# Side-chain changes in a minibinder for a receiver domain protein

The target was Cyclic-phosphate processing Receiver domain-containing protein, or possibly one domain of it.

Target sequence: MEEERVKLWVDDERPPPEGWVWAKDSATAISALGTANVSHLSLDHDLGTRPDGAVDDTRAVVNWICEMRGLYGDDYWPAVVYVHTANPVGREWLEGMVNRYGPGVSRW

Starting binder sequence: QLNLSIEEIKEILKRHAKRQAKRRGEDYEEIKKEINEETARLLLKEVKNPGPSALVLAKKYPGAYFELVLKLQKQ

Computed backbone of the complex, before any changes:
């Protein structure tokens, strides 16, 4: 029996569904994805403001995944990706990127 | 409240760095030289109170940042 893969919920305010691991900022999400052990990813868009006052969002996560493919040929997209944001502009951007460069958006 | 020693944090850093080096065909022994007490303390500081460097550290030391966040959540 091998290690169970991580289901990653990226959201600064709403808690995850049962069985999911909570990443409250882009740094945590990127670090988790970097383990190459994330099977499911669910993205909010807006992640609030960091303690230093900078705005945080999951565009940083998507951009990092694309950067890793460009630099190293690495593929950090989990096999299953959901977008759960209520921000319609953010949803359009995230879904567009997941559909174009990732595995395509999955449905709950 | 975190019960991790600096040596435990260094081991977390080394484990993740070794996995990444293997995936990329890089020389882990070169990367290992950068993992010291200063690196471990900086990582813990940024995990506890994220500043401008948190994203840089999360990218540079993949996995280790996440593992420390999880350990802080569990106490």
């Amino acid at each position: 029996m091998e290690e169970e893969r991580v289901k990653l919920w990226v959201d600064d305010e709403r808690p995850p569904p049962e069985g999911w691991v909570w990443a409250k900022d882009s740094a945590t999400a990127i670090s988790a994805l970097g383990t190459a052990n994330v099977s499911h990813l669910s993205l909010d868009h807006d992640l609030g403001t960091r303690p230093d006052g900078a705005v945080d969002d999951t565009r940083a996560v998507v951009n990092w995944i694309c950067e890793m493919r460009g630099l190293y040929g690495d593929d950090y997209w989990p096999a299953v990706v959901y977008v759960h944001t209520a921000n319609p502009v953010g949803r359009e951007w995230l879904e567009g990127m997941v559909n174009r460069y990732g595995p395509g958006v999955s449905r709950w | 409240q975190l019960n991790l020693s600096i040596e435990e944090i260094k081991e977390i850093l080394k484990r993740h760095a070794k996995r990444q080096a293997k995936r990329r065909g890089e020389d882990y022994e070169e990367i290992k030289k950068e993992i010291n007490e200063e690196t471990a303390r900086l990582l813990l500081k940024e995990v506890k109170n994220p500043g401008p460097s948190a994203l840089v550290l999360a990218k540079k030391y993949p996995g280790a940042y996440f593992e420390l966040v999880l350990k802080l959540q569990k106490q």

All structures and effects on binding were computed rather than measured, so they are plausible guesses at best.

## Binder helices facing the target's Ala27 to Thr35 stretch

Round 1 changed the binder's alanine 58 to phenylalanine and valine 69 to threonine. Computed binding went down sharply. Ala58, in helix 4, had rested against the target's Ala27, and Val69, in helix 5, against its Thr28. The variant could not be placed reliably. A phenyl ring may have been too large for a space that suited a methyl group, though the more polar threonine could also have contributed.

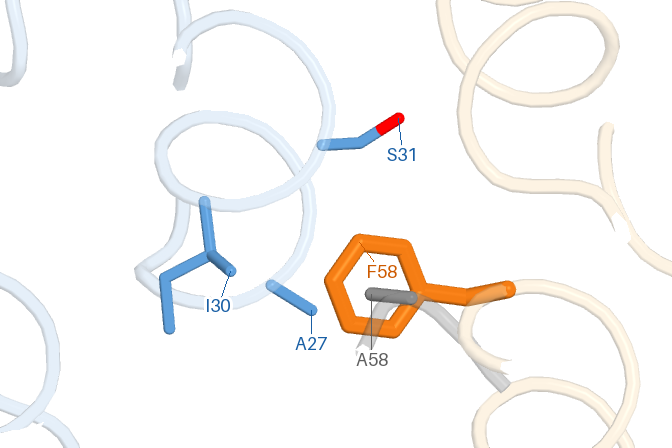
Alanine 58 to phenylalanine, with the old side chain gray, the new one orange, and target residues Ala27, Ile30 and Ser31 blue. These views use one predicted model apiece and draw its polar contacts as dashes; the text counts only contacts that most of the models share.

In round 2, arginine 24 to methionine and glycine 63 to asparagine sent computed binding far down. Arg24, in helix 1, had formed a salt bridge with the target's Asp74 and leaned on its Tyr72, while the backbone of Gly63, in helix 5, had hydrogen bonded to target Ser31. No dependable complex emerged. Methionine cannot form a salt bridge, and a side chain at position 63 may have crowded a close approach.

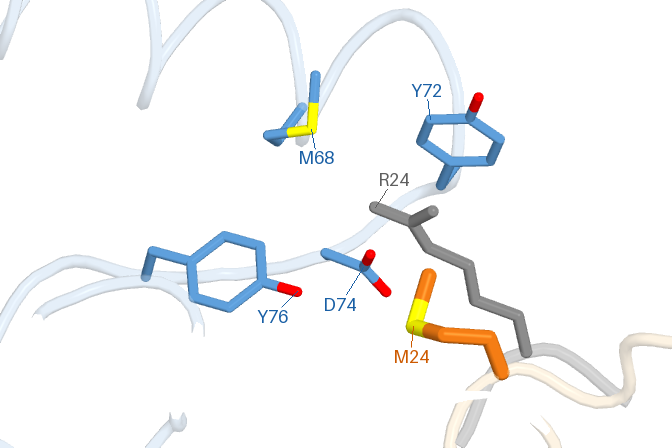
Arginine 24 to methionine, overlaid on the earlier pose near target Tyr72, Asp74 and Tyr76.

Round 3 combined arginine 24 to asparagine with valine 69 to lysine, and computed binding held about level. Asn24 made no lasting contact, but Lys69 still touched target Thr28 and added a salt bridge to target Asp25, perhaps offsetting the one lost. The binder's Gly63 also lost its hydrogen bonds, suggesting that they were dispensable. Neither change was kept.

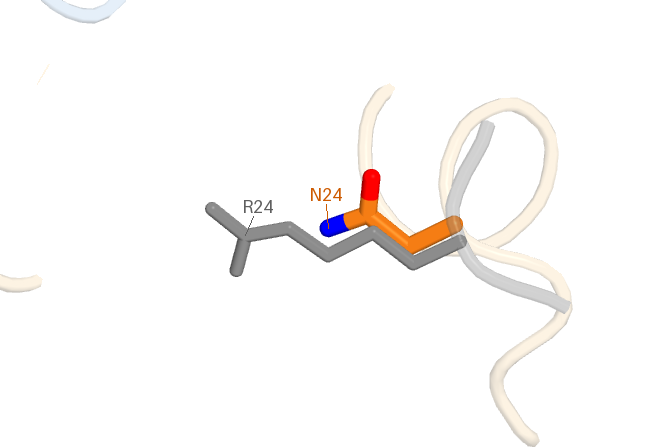
Arginine 24 to asparagine, with the old binder overlaid on the new pose and no target residue close enough to draw.

Round 4 paired arginine 24 to asparagine with leucine 55 to threonine. Computed binding fell steeply, and the binder's position became uncertain. Leu55, in helix 4, had covered the target's Ala27. Since Asn24 had been tolerated in round 3, the shorter, more polar threonine was the likelier cause, although Asn24 now lacked any compensation from Lys69.

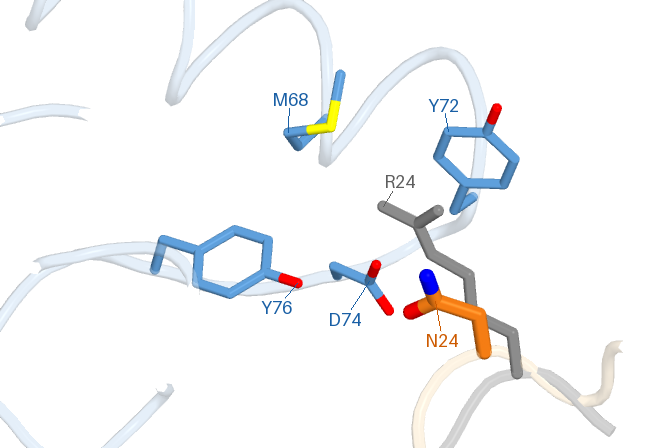
Arginine 24 to asparagine, overlaid on the earlier pose beside target Met68, Tyr72, Asp74 and Tyr76.

With arginine 24 to asparagine and phenylalanine 66 to lysine in round 5, computed binding dropped a long way. Phe66, in helix 5, had nestled among the target's Leu8, Val21, Thr28, Ser31 and Ala32. Burying a charge in such a largely nonpolar patch is usually costly, which may explain why the variant had no convincing placement, though the lysine was not tested alone.

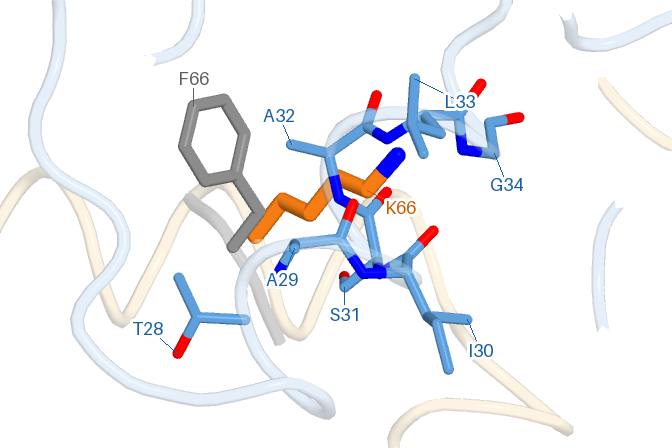
Phenylalanine 66 to lysine, overlaid on the earlier pose along target Thr28 to Gly34.

Round 6 changed leucine 55 to isoleucine and phenylalanine 66 to serine. Computed binding went far down, with no trustworthy complex to inspect. Serine was probably too small and polar to fill the ring's place. Isoleucine, which branches closer to the backbone than leucine, may also have fitted less well against target Ala27.

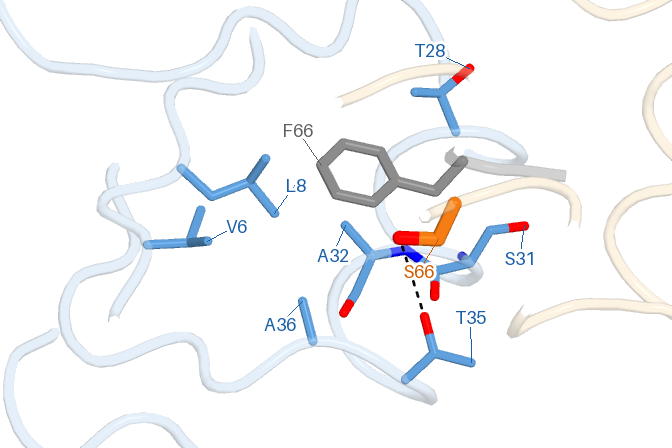
Phenylalanine 66 to serine, with target residues including Val6, Leu8, Ser31 and Ala32.

Arginine 24 to asparagine returned in round 7 alongside leucine 70 to glutamate, and computed binding declined heavily. Leu70, in helix 5, had only grazed the target's Val21, and the variant's contacts could not be established. A carboxylate near that nonpolar patch may have been unfavorable, on top of the missing Arg24 salt bridge.

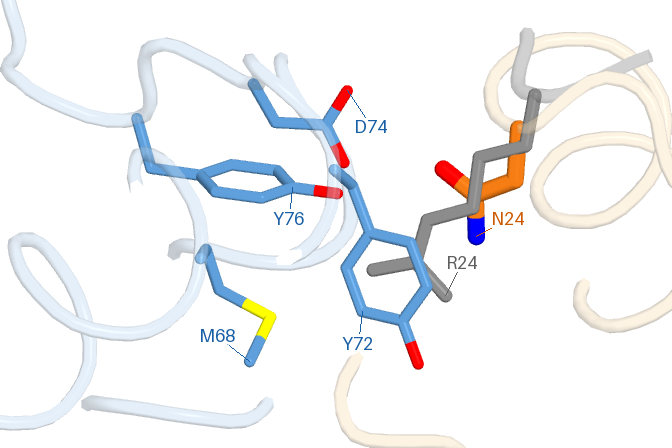
Arginine 24 to asparagine, superimposed on the earlier pose by target Tyr72, Asp74 and Tyr76.

Round 8 tried glycine 63 to methionine and tyrosine 65 to alanine. The result was a large fall in computed binding. The binder's Tyr65 had lain across the target's Ala27, Thr28 and Ser31, and the variant found no reliable seat. The pair added bulk where the backbones had met and removed a broad aromatic surface, and either could have spoiled the fit.

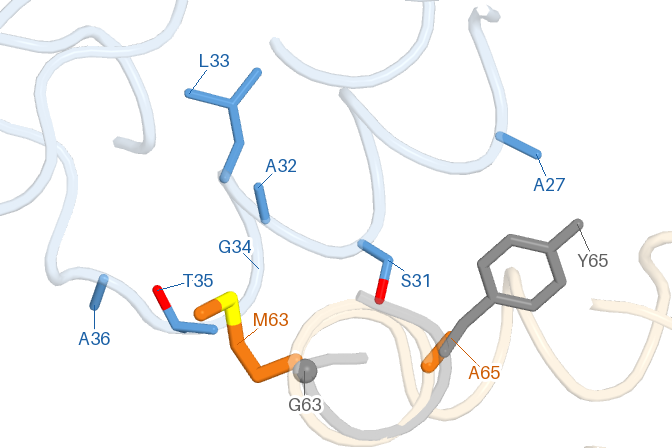
Glycine 63 to methionine and tyrosine 65 to alanine, overlaid on the earlier pose near target Ala27, Ser31 and Gly34.

## The rim around the target's Tyr76, Pro51 and Trp22

In round 9, arginine 23 to valine and alanine 54 to leucine lowered computed binding greatly. Arg23, in helix 1, had hydrogen bonded to the target's Tyr76 and Gly34 backbone and touched its Ala36. Ala54, in helix 4, had just brushed target Ala27. Neither replacement held a contact, and the binder shifted, parting its Leu55 from target Ala27 and its Lys59 from target Ile30. New contacts with target Ser31 and Thr35 evidently did not compensate. Valine's lack of reach and of side-chain hydrogen bonds, or leucine's bulk, could have caused the shift.

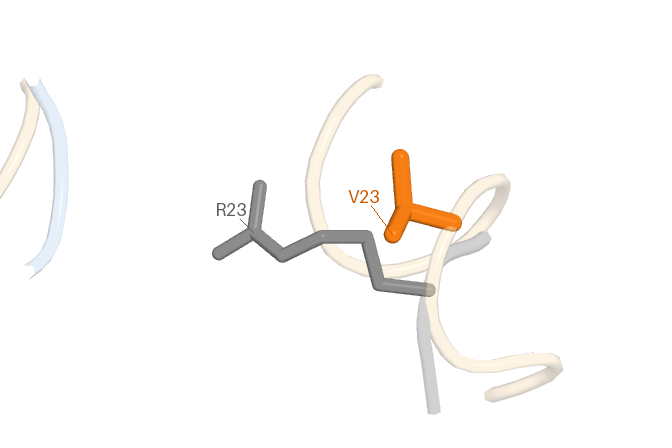
Arginine 23 to valine, with the old binder overlaid on the new pose and no target residue within drawing range.

Round 10 changed proline 52 to alanine and leucine 70 to asparagine, leaving computed binding essentially unchanged. The binder's loop residue Pro52 had pressed against target Asp52, whereas alanine only skimmed the target's Asp52 and Arg50. Asn70 had no persistent contact, and the binder's Arg24 salt bridge and Gly63 hydrogen bonds disappeared. Neither Pro52 nor Leu70 therefore seemed essential, but the changes were not carried forward.

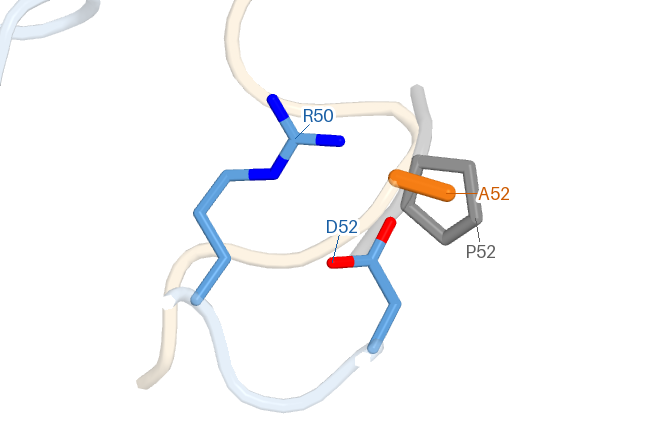
Proline 52 to alanine beside target Arg50 and Asp52.

Round 11 introduced asparagine 49 to aspartate and glutamine 73 to lysine. Computed binding sank a long way, and no credible arrangement was predicted. Asn49, in a binder loop, had lightly touched target Pro51, as Gln73, in helix 5, had touched target Trp22. Such faint contacts did not explain the loss, although both changes placed a charge at the rim.

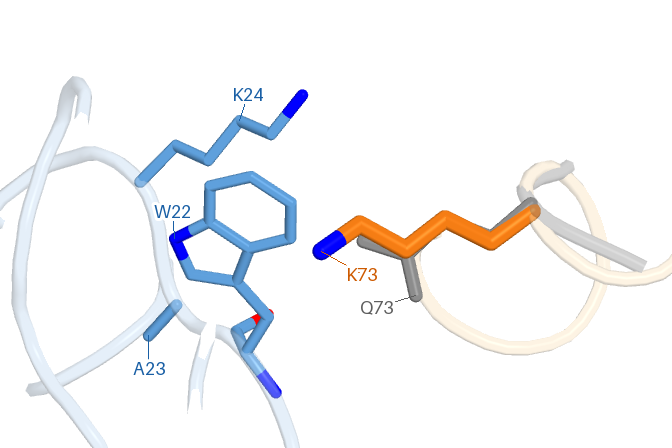
Glutamine 73 to lysine, overlaid on the earlier pose near target Trp22, Ala23 and Lys24.

After alanine 54 to isoleucine and alanine 58 to serine in round 12, computed binding was much lower. Ile54 grazed target Pro51 instead of Ala27, and Ser58 traded alanine's snug contact with target Ala27 for glancing ones with that residue and Ser31. The binder's Pro52 and Val69 also lost their packing. Together with rounds 1 and 9, this suggested that alanines suited this face of helix 4.

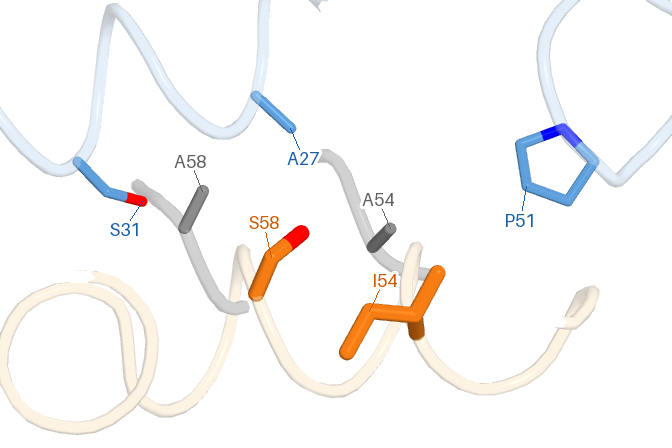
Alanine 58 to serine and alanine 54 to isoleucine, with target Ala27, Ser31 and Pro51.

Round 13 changed leucine 55 to isoleucine and leucine 70 to alanine, and computed binding went down steeply. The variant had no well-defined position on the target. Because position 70 had accepted asparagine, suspicion fell more on position 55, opposite target Ala27. Both isoleucine and threonine branch at the beta carbon, which tends to suit helices less well than leucine's shape. The starting sequence was still the best design so far.

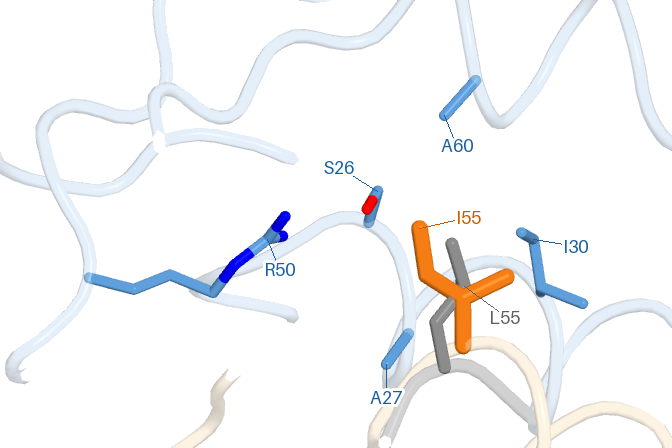
Leucine 55 to isoleucine, with target residues including Ser26, Ala27 and Ile30.

## The binder's framework and the face of helix 5

Round 14 changed isoleucine 9 to valine and histidine 16 to asparagine, both in helix 1. Computed binding went up. Position 9 had no regular target contact before or after, and Asn16 gave up histidine's faint touch on target Thr35. The binder's Pro62 gained packing against target Ser31, while its Gly63 lost the hydrogen bonds there and its Arg24 left target Tyr72. A subtle resettling may have helped, but similar shifts had brought no gain in rounds 3 and 10. This variant became the best design so far.

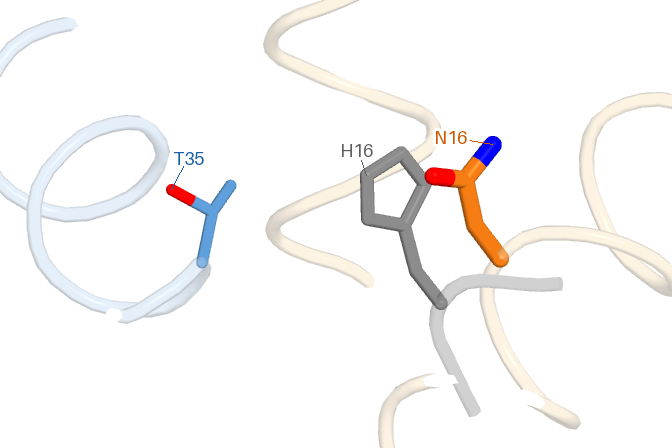
Histidine 16 to asparagine next to target Thr35.

Built on that design, round 15 tested glycine 51 to tyrosine and glutamine 73 to tyrosine. Computed binding dropped sharply. The binder's Gln73 had by now been hydrogen bonding to the backbone of target Trp22, while its Gly51 had no stable partner. The variant could not be positioned with confidence. Tyrosine might have disrupted that bond, or restricted a loop that relied on glycine's flexibility.

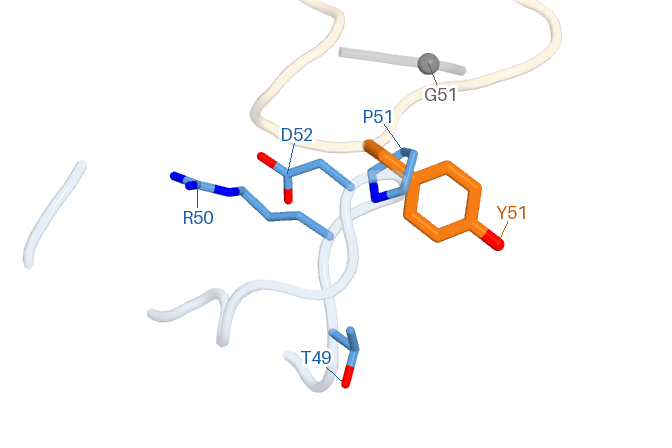
Glycine 51 to tyrosine, overlaid on the earlier pose beside target Thr49, Arg50, Pro51 and Asp52.

In round 16, leucine 13 to methionine and asparagine 36 to aspartate raised computed binding. Neither position 13, in helix 1, nor position 36, in a loop, engaged the target before or after, so the contacts offered no explanation. An effect on the binder's own fold was one possibility. Both changes joined the best design so far.

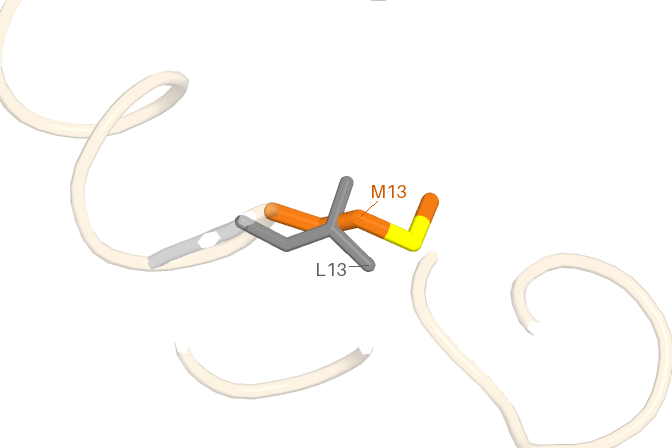
Leucine 13 to methionine, with no target residue near enough to show.

Round 17 changed phenylalanine 66 to tyrosine and glutamine 73 to lysine. Computed binding ended far below that of the best design so far. Tyr66 still met the target's Ser31, Ala32 and Thr35 but no longer its Val21, and the binder's Arg23 slipped off target Ala36. Lys73 preserved the hydrogen bond to the target's Trp22 backbone. The added hydroxyl may have suited the nonpolar patch poorly, but Lys73 had also featured in the loss in round 11 and could not be cleared. Both changes were discarded.

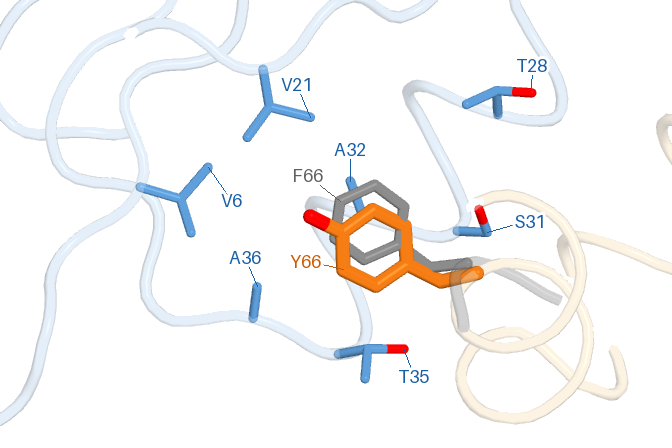
Phenylalanine 66 to tyrosine, with target residues including Val21, Ser31, Ala32 and Thr35.

Round 18 brought lysine 10 to isoleucine, in helix 1, and lysine 48 to glutamate, in helix 3, and computed binding rose. Neither position held a target contact in either design, leaving the gain unexplained at the interface. Altered internal packing or charge balance may have played a part. Both changes were kept.

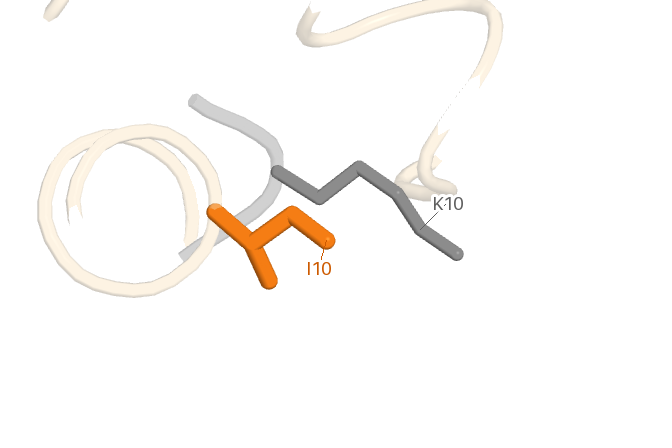
Lysine 10 to isoleucine, with no target residue close enough to appear.

## The whole interface

The best design overall came from round 18 and also carried the changes from rounds 14 and 16. Its computed binding was far above that of the start, and its interface was predicted with confidence.

Final binder sequence: QLNLSIEEVIEIMKRNAKRQAKRRGEDYEEIKKEIDEETARLLLKEVENPGPSALVLAKKYPGAYFELVLKLQKQ

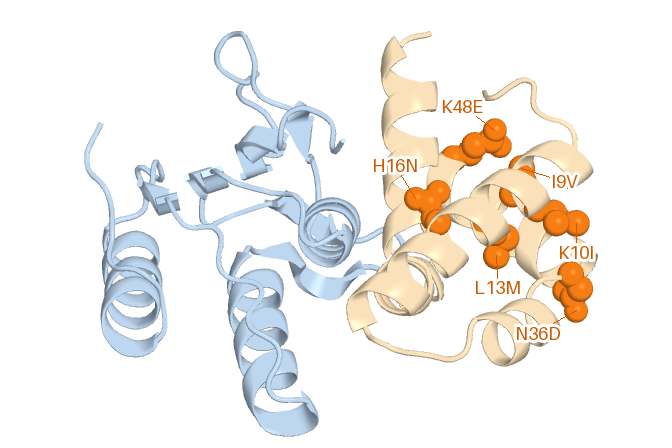
The final complex, with the target pale blue, the binder pale orange and side chains that differ from the start as orange spheres.

The predictions favored a close, mostly nonpolar fit along the target's Ala27 to Thr35 stretch. At its center, the binder's Phe66 offered a plain aromatic ring to the target's Val6, Val21, Ser31, Ala32 and Thr35. Leucine at binder position 55, a small alanine at 58 and an aromatic tyrosine at 65 surrounded target Ala27. The long side chain of Lys59 lay on the target's Ile30 and Trp64, and compact Pro62, next to Gly63, met the target's Ser31 and Gly34. Val69 covered target Thr28, a contact that lysine could also make.

At the edges, the favored design used long hydrogen-bonding side chains: Arg23 reached the target's Gly34 backbone, Arg24 its Tyr76, and Gln73 its Trp22 backbone. Binder positions 24, 52 and 70 showed some tolerance.

The predictions disfavored variants with polar or charged groups at position 66, beta branching at 55, larger residues at 54, 58 or 63, shortened side chains at 23 or 65, or lysine or tyrosine at 73. Since changes always came in pairs, each of these preferences remained an inference. Every rise in computed binding came from leaving the main contact residues in place and changing the framework behind them.